# Editing a nanobody against an FlxA-like protein

The target is an FlxA-like protein from Oxalobacteraceae: MVSSVLSGSARRMELSVSAQDQISMILKSIKGLRKKVVLLQKQLMEETDPQARVLLSKQIQDLQNTIALLERQIAQIEEAERRRAQMRQQAQLDMAAEHKRREQ

The starting nanobody, numbered sequentially along its chain: EVQLQASGGGLVQAGGSLRLSCAASGSVSYVQYMAWYRQSPGKERELVAKSDSGSTSYADSVKGRFTISNDAAKNTVDLQMNSLKPEDTAVYYCNAEVFVRVGGSLFDLDVWGQGTQVTVSS

The predicted pose of the binder on its target:
């Protein structure tokens, strides 16, 4: 589960358990893909065969595109969680207002 | 810049307890894992406890005596150390893998706190 307990003094978004698990899995994938990009970049620096260099460059580009997709997925989860939090807050305000009216 | 602050060390008699705390400063988007390490003079740094996605693990020498936990009220990751022994004497370090957002991208960082001395007298 991705933890926000050490995210500094400013409060970050409250995440549901499901969202925390999803984001944690995606972050592990991004980390693994970035390690592979570094490895392939080192291989590319040493490679002299033109066709092999083209294949390595394509692999690196494909991995970087995948990382960008995964970052967009995290952003989508964060936005969905923000909307859910806003809906909960509005529902609580509506319930408080209804309760106050009944006590008149 | 992300920095970790470890605290709670000190001198305690054998059989006693201490609670270490680790807090982060700076802008962190996500924490992937947290760990506590310790190092005695002349020895290599060793893993003591790790918390990764709700799963915890411990070195055999501390199982049943130490507990890693989150303290949401303090925004810390703590190490409760009970039944302390002289061989637990060491400098204790907290470590975390965090993600920071730079622009639209998330980057992982391996961050370490400064050590806090724990001394257990017989």
């Amino acid at each position: 589960m991705v933890s926000s307990v050490l995210s500094g003094s400013a409060r970050r978004m409250e995440l549901s358990v499901s969202a925390q698990d999803q984001i944690s899995m995606i972050l592990k994938s991004i980390k693994g893909l970035r390690k592979k990009v570094v490895l392939l970049q080192k291989q590319l620096m040493e490679e002299t065969d033109p066709q092999a260099r083209v294949l390595l460059s394509k692999q690196i580009q494909d991995l970087q595109n995948t990382i960008a997709l995964l970052e967009r997925q995290i952003a989508q989860i964060e936005e969905a969680e923000r909307r859910r939090a806003q809906m909960r807050q509005q529902a609580q305000l509506d319930m408080a207002a209804e309760h106050k009216r009944r006590e008149q | 810049e992300v920095q970790l602050q470890a605290s709670g060390g000190g001198l305690v008699q054998a059989g006693g307890s201490l609670r270490l705390s680790c807090a982060a400063s700076g802008s962190v988007s996500y924490v992937q894992y947290m760990a506590w390490y310790r190092q005695s003079p002349g020895k290599e740094r060793e893993l003591v406890a790790k918390s990764d996605s709700g799963s915890t693990s411990y070195a055999d020498s501390v199982k049943g005596r130490f507990t890693i936990s989150n303290d949401a009220a303090k925004n810390t990751v703590d190490l409760q150390m009970n039944s302390l022994k002289p061989e637990d004497t060491a400098v204790y370090y907290c470590n975390a893998e965090v993600f920071v957002r730079v622009g639209g991208s998330l980057f992982d960082l391996d961050v370490w706190g400064q050590g806090t001395q724990v001394t257990v007298s017989s």

All structures and effects on binding described here are computed predictions, with no laboratory measurement behind them.

## CDR1 and CDR3 around the target's L27

Round 1, Y30D: predicted binding deteriorates sharply versus the parent, which is the starting design. In CDR1, Y30 rests against the target's V2, I23 and L27 and hydrogen bonds to its E78. Aspartate offers little to those hydrophobic side chains and brings a negative charge toward E78. Either could explain why the variant has no reliable placement on the target.

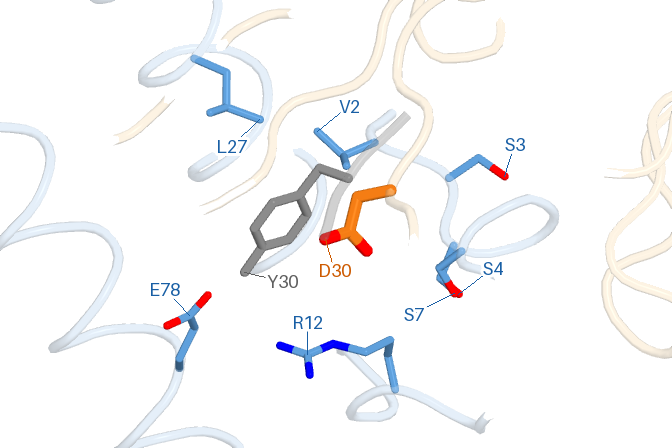
Y30D laid onto the parent's pose near the target's V2, L27 and E78, with the old side chain gray, the new one orange and target residues blue. Each close-up shows one of several predicted models, with close polar atoms joined by dashes; the discussion ignores those that don't recur across predictions.

In round 2, R101N/F107D leaves the nanobody a weaker predicted binder than the parent. Both positions are in CDR3, where R101 forms a salt bridge with the target's E78 and F107 lies against its R34. The edits remove a positive charge and an aromatic face together, and the modelled complex becomes uncertain. This round cannot say which loss matters more.

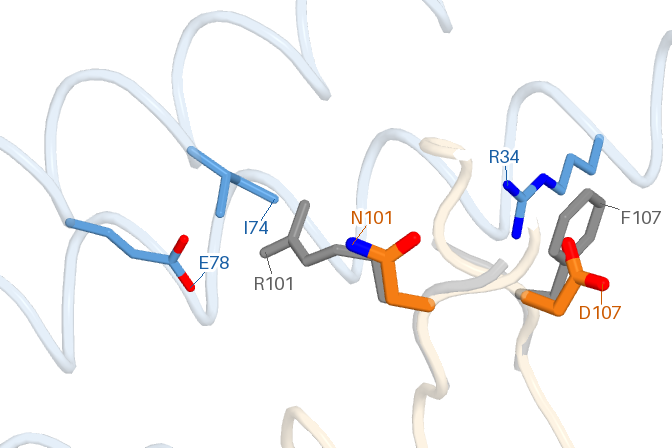
R101N/F107D beside the target's R34, I74 and E78.

Once Y30S/F99M is made in round 3, the binder is expected to grip the target far more loosely than the parent does. Y30 and CDR3's F99 both touch the target's L27, so this leucine loses aromatic cover from both loops. A short serine and a flexible methionine seem poor substitutes, although their effects are mixed here. No dependable binding mode emerges.

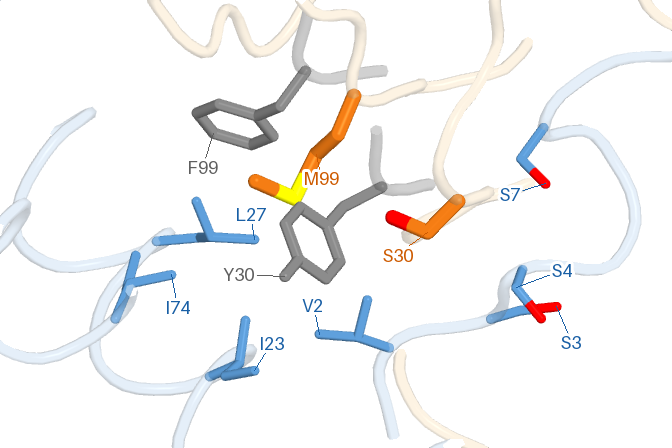
Y30S/F99M laid onto the parent's pose near the target's V2, I23 and L27.

Round 4 is F99L, which is predicted to bind the target much more loosely. Leucine keeps the position hydrophobic, yet the contact F99 makes with the target's L27 gives way to an unsettled pose. Being greasy is apparently not enough, and the reach or flat face of a ring may be what this spot needs.

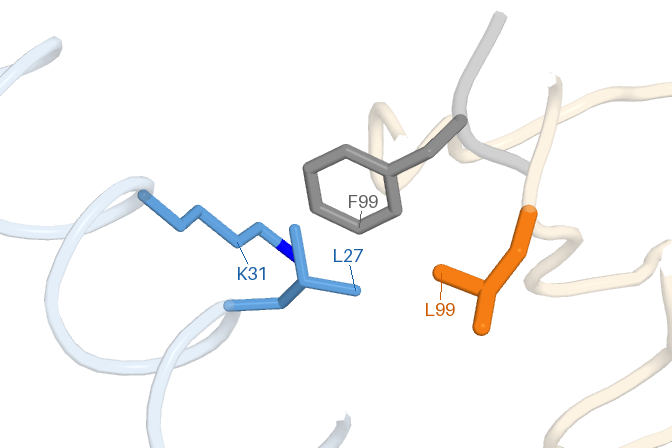
F99L next to the target's L27 and K31.

## CDR3 and the charged helical surface

In round 5, the E97Y variant's predicted affinity sinks below the parent's. E97 in CDR3 both leans on the target's K31 and forms a salt bridge with it. Tyrosine still touches the lysine but cannot pair with its charge, which is the likely cost. Elsewhere, the binder's Q32 loses its hydrogen bond to the backbone of the target's S24, and framework residue V77 comes away from the target's L6.

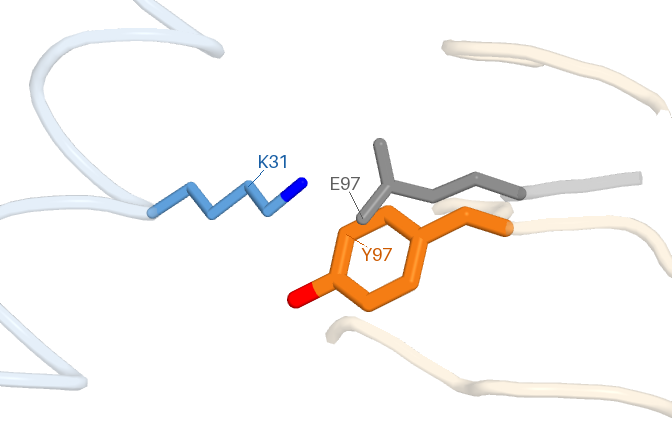
E97Y with the target's K31.

Round 6 brings us to R101P/G104L. It badly hurts predicted binding. In the parent, R101 pairs with the target's E78, while G104 only grazes its E71. Proline removes the charge and restricts the backbone, and leucine adds bulk where glycine lets a loop turn freely. The variant cannot be placed with confidence, perhaps because CDR3 changes shape, but neither edit can be singled out.

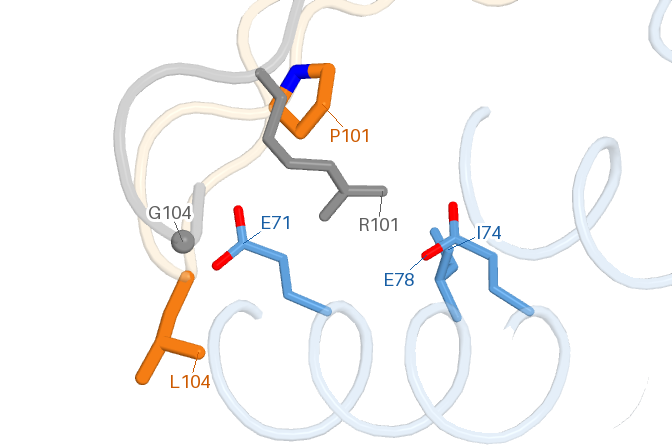
R101P/G104L laid onto the parent's pose near the target's E71, I74 and E78.

## CDR1 along the helix at I23 and S24

Round 7, Y30R/Q32R: modelled binding falls steeply versus the parent. These CDR1 edits replace the tyrosine covering the target's V2, I23 and L27 and the glutamine that hydrogen bonds to its S24 backbone. Arginine could in principle pair with the target's E78, but no convincing complex forms. Losing the ring may be enough, or the added positive charges may sit poorly near the target's K28 and K31.

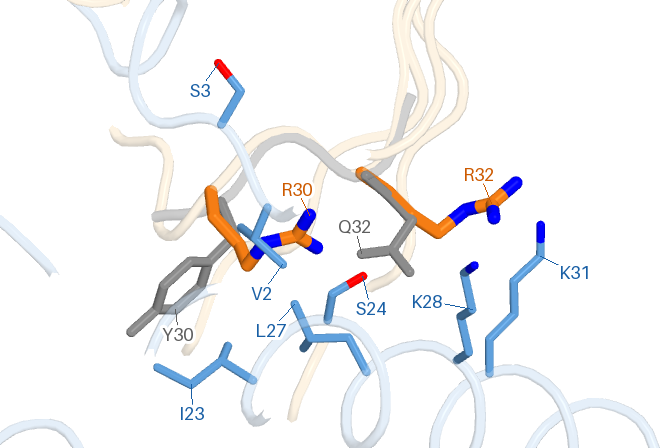
Y30R/Q32R laid onto the parent's pose near the target's I23, S24, L27, K28 and K31.

In round 8, Y30S alone makes the nanobody a much weaker binder in the prediction, with no well-defined pose. Serine keeps a hydroxyl, but it is probably too short to reach the target's E78 or cover V2, I23 and L27 as tyrosine does. Since no charge is added, repulsion is not needed to explain a loss here. This edit would also be sufficient to account for round 3.

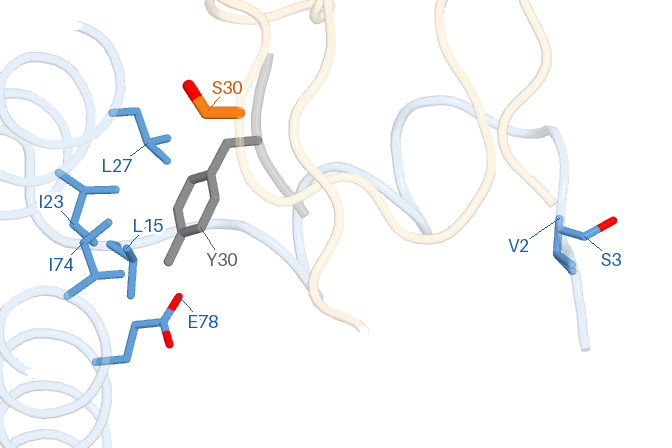
Y30S among the target's V2, I23, L27 and E78.

## CDR3 from K31 to I74

With L106Q in round 9, the binder is predicted to hold the target far more loosely than the parent does. CDR3's L106 nestles against the target's I74, while its backbone hydrogen bonds to the target's R34 and E71. Glutamine has the same backbone groups, yet the pose becomes unreliable. My inference is that the leucine's hydrophobic contact holds this stretch where those bonds can form.

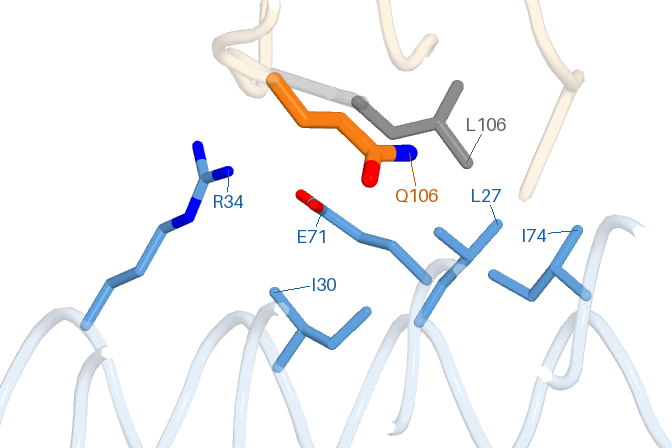
L106Q near the target's R34, E71 and I74.

As for F99S in round 10, it is computed to bind much more loosely than the parent. A small polar side chain replaces the ring lying on the target's L27, and the model finds no clear way to seat the binder. Together with F99L, this suggests that position 99 needs a large nonpolar surface.

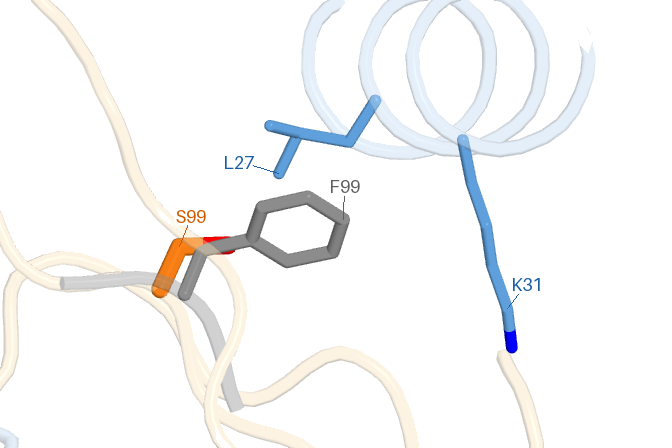
F99S next to the target's L27 and K31.

In round 11, the E97R/F107S variant's expected affinity drops far below the parent's. E97R turns the salt-bridge partner of the target's K31 into a like charge, and F107S removes the ring lying along its R34. The resulting pose is too uncertain to read. Charge repulsion would fit the E97Y result, but the blame cannot be divided between these edits.

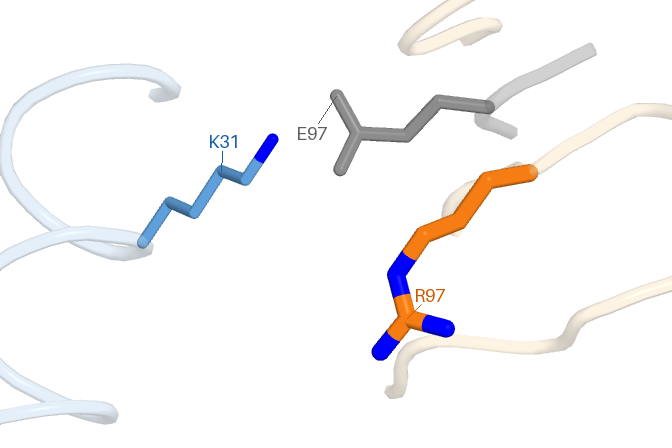
E97R with the target's K31.

Round 12 takes up G26Q/L106R. It does heavy damage to predicted binding. G26 in CDR1 has no lasting contact with the target, whereas L106R swaps the hydrophobic partner of the target's I74 for a positive charge close to its R34. No trustworthy pose results. Round 9 makes position 106 the likelier cause, though replacing a glycine could also disturb CDR1.

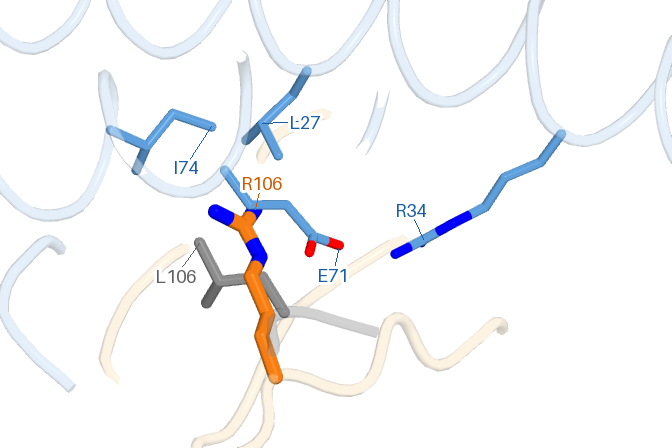
L106R near the target's L27, R34, E71 and I74.

## CDR1 and CDR2 around L27 and K28

Round 13, Y30N: computed binding is far poorer than the parent's. Asparagine is neutral and can hydrogen bond, but it lacks tyrosine's reach toward the target's E78 and its broad face for V2, I23 and L27. Again the binder has no secure placement. Every replacement tried here removes the aromatic ring, which is the simplest shared explanation.

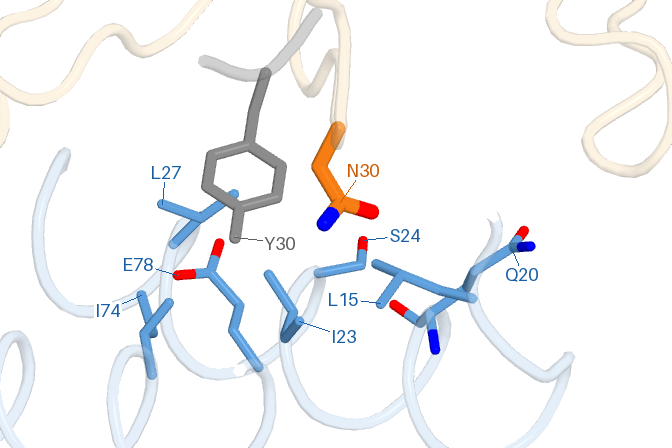
Y30N among the target's L15, I23, L27 and E78.

In round 14, S29T/D52E leaves the nanobody a stronger predicted binder, and this variant becomes the parent. In CDR1, S29 only brushes the target's R12, and T29 has no consistent contact. In CDR2, E52 keeps the salt bridge that D52 makes with the target's K28, and the binder's Q32 now also settles against the target's S24. Glutamate's extra carbon might ease the ion pair's geometry, or threonine might steady CDR1. Neither edit is tried alone, so the gain belongs to the pair.

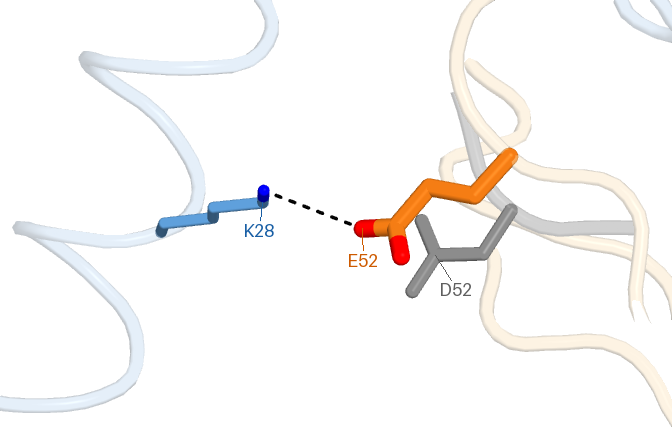
D52E with the target's K28.

## CDR3 between E78 and L27

Once R101N is made in round 15, the binder is expected to grip about as tightly as the new parent, and the edit is not kept. The salt bridge to the target's E78 disappears, and N101 finds no regular partner. The binder's Y30 gains contact with E78, while its L106 loses contact with the target's I74. The salt bridge therefore looks dispensable in this setting. That points toward F107D as the problem in round 2, although the parent there is different.

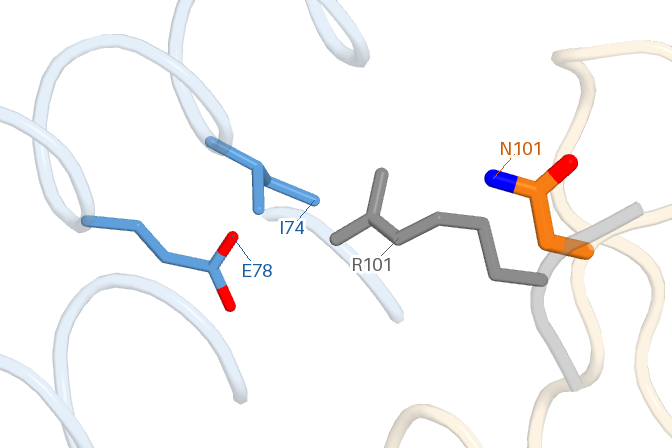
R101N beside the target's I74 and E78.

Round 16 is F99W, which is predicted to bind the target more tightly and becomes the parent. Where phenylalanine touches the target's L27, tryptophan extends across L27, I30 and K31. The larger ring system plausibly covers more of this helix, which fits the losses seen with the smaller leucine and serine. The binder's Y30 also picks up the target's L15, and its S53 gains a hydrogen bond to the target's M1 backbone. In exchange, the binder's Q32 leaves L27, and the L106 backbone loses its bond to the target's E71.

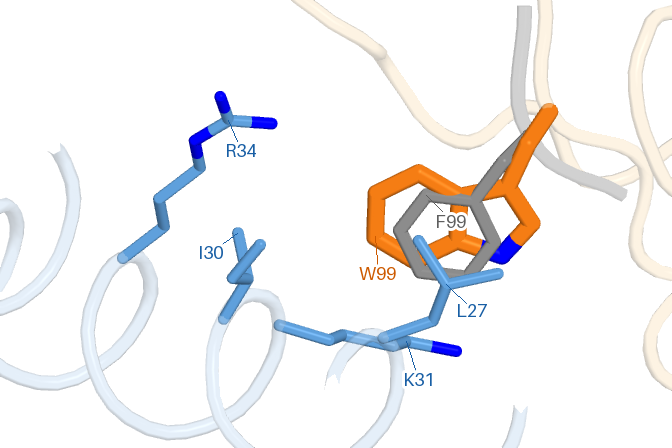
F99W with the target's L27, I30, K31 and R34.

## The interface as a whole

The best design carries S29T/D52E/F99W. Its modelled interface is confident, and it is predicted to bind far better than the start: EVQLQASGGGLVQAGGSLRLSCAASGSVTYVQYMAWYRQSPGKERELVAKSESGSTSYADSVKGRFTISNDAAKNTVDLQMNSLKPEDTAVYYCNAEVWVRVGGSLFDLDVWGQGTQVTVSS

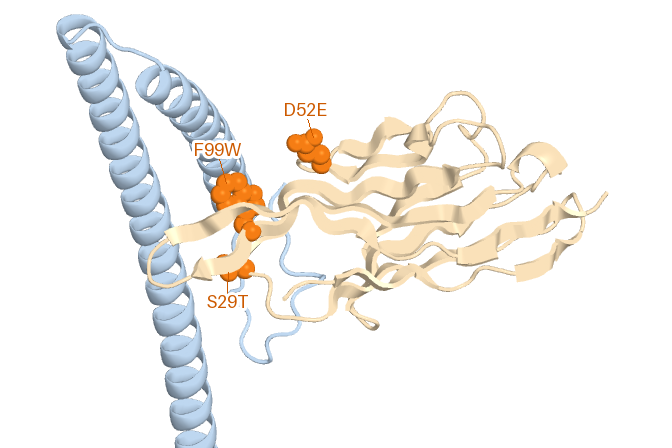
The whole final complex, with the target pale blue, the binder pale orange and the side chains that differ from the start as orange spheres.

The predictions favor large aromatic side chains around the target's L27. At binder position 30, that means tyrosine, which covers the target's V2, L15, I23 and L27 while hydrogen bonding to E78. At position 99, tryptophan does best, ahead of phenylalanine. They also favor a hydrophobic leucine at 106 against the target's I74, and probably the ring of F107 against its R34, though position 107 is never edited alone.

Among the charges, the models favor an acid at binder position 97 facing the target's K31. E52 facing K28 is favored together with T29, while R101 can give way to asparagine with little predicted change. The binder's A24, V31, M34, S53, N70 and V77 contact the target's N-terminal loop, but their preferences are untested.

On these predictions, the things to avoid are small polar or charged residues at 30, anything smaller than phenylalanine at 99, polar or charged replacements at 106, and loss of the negative charge at 97.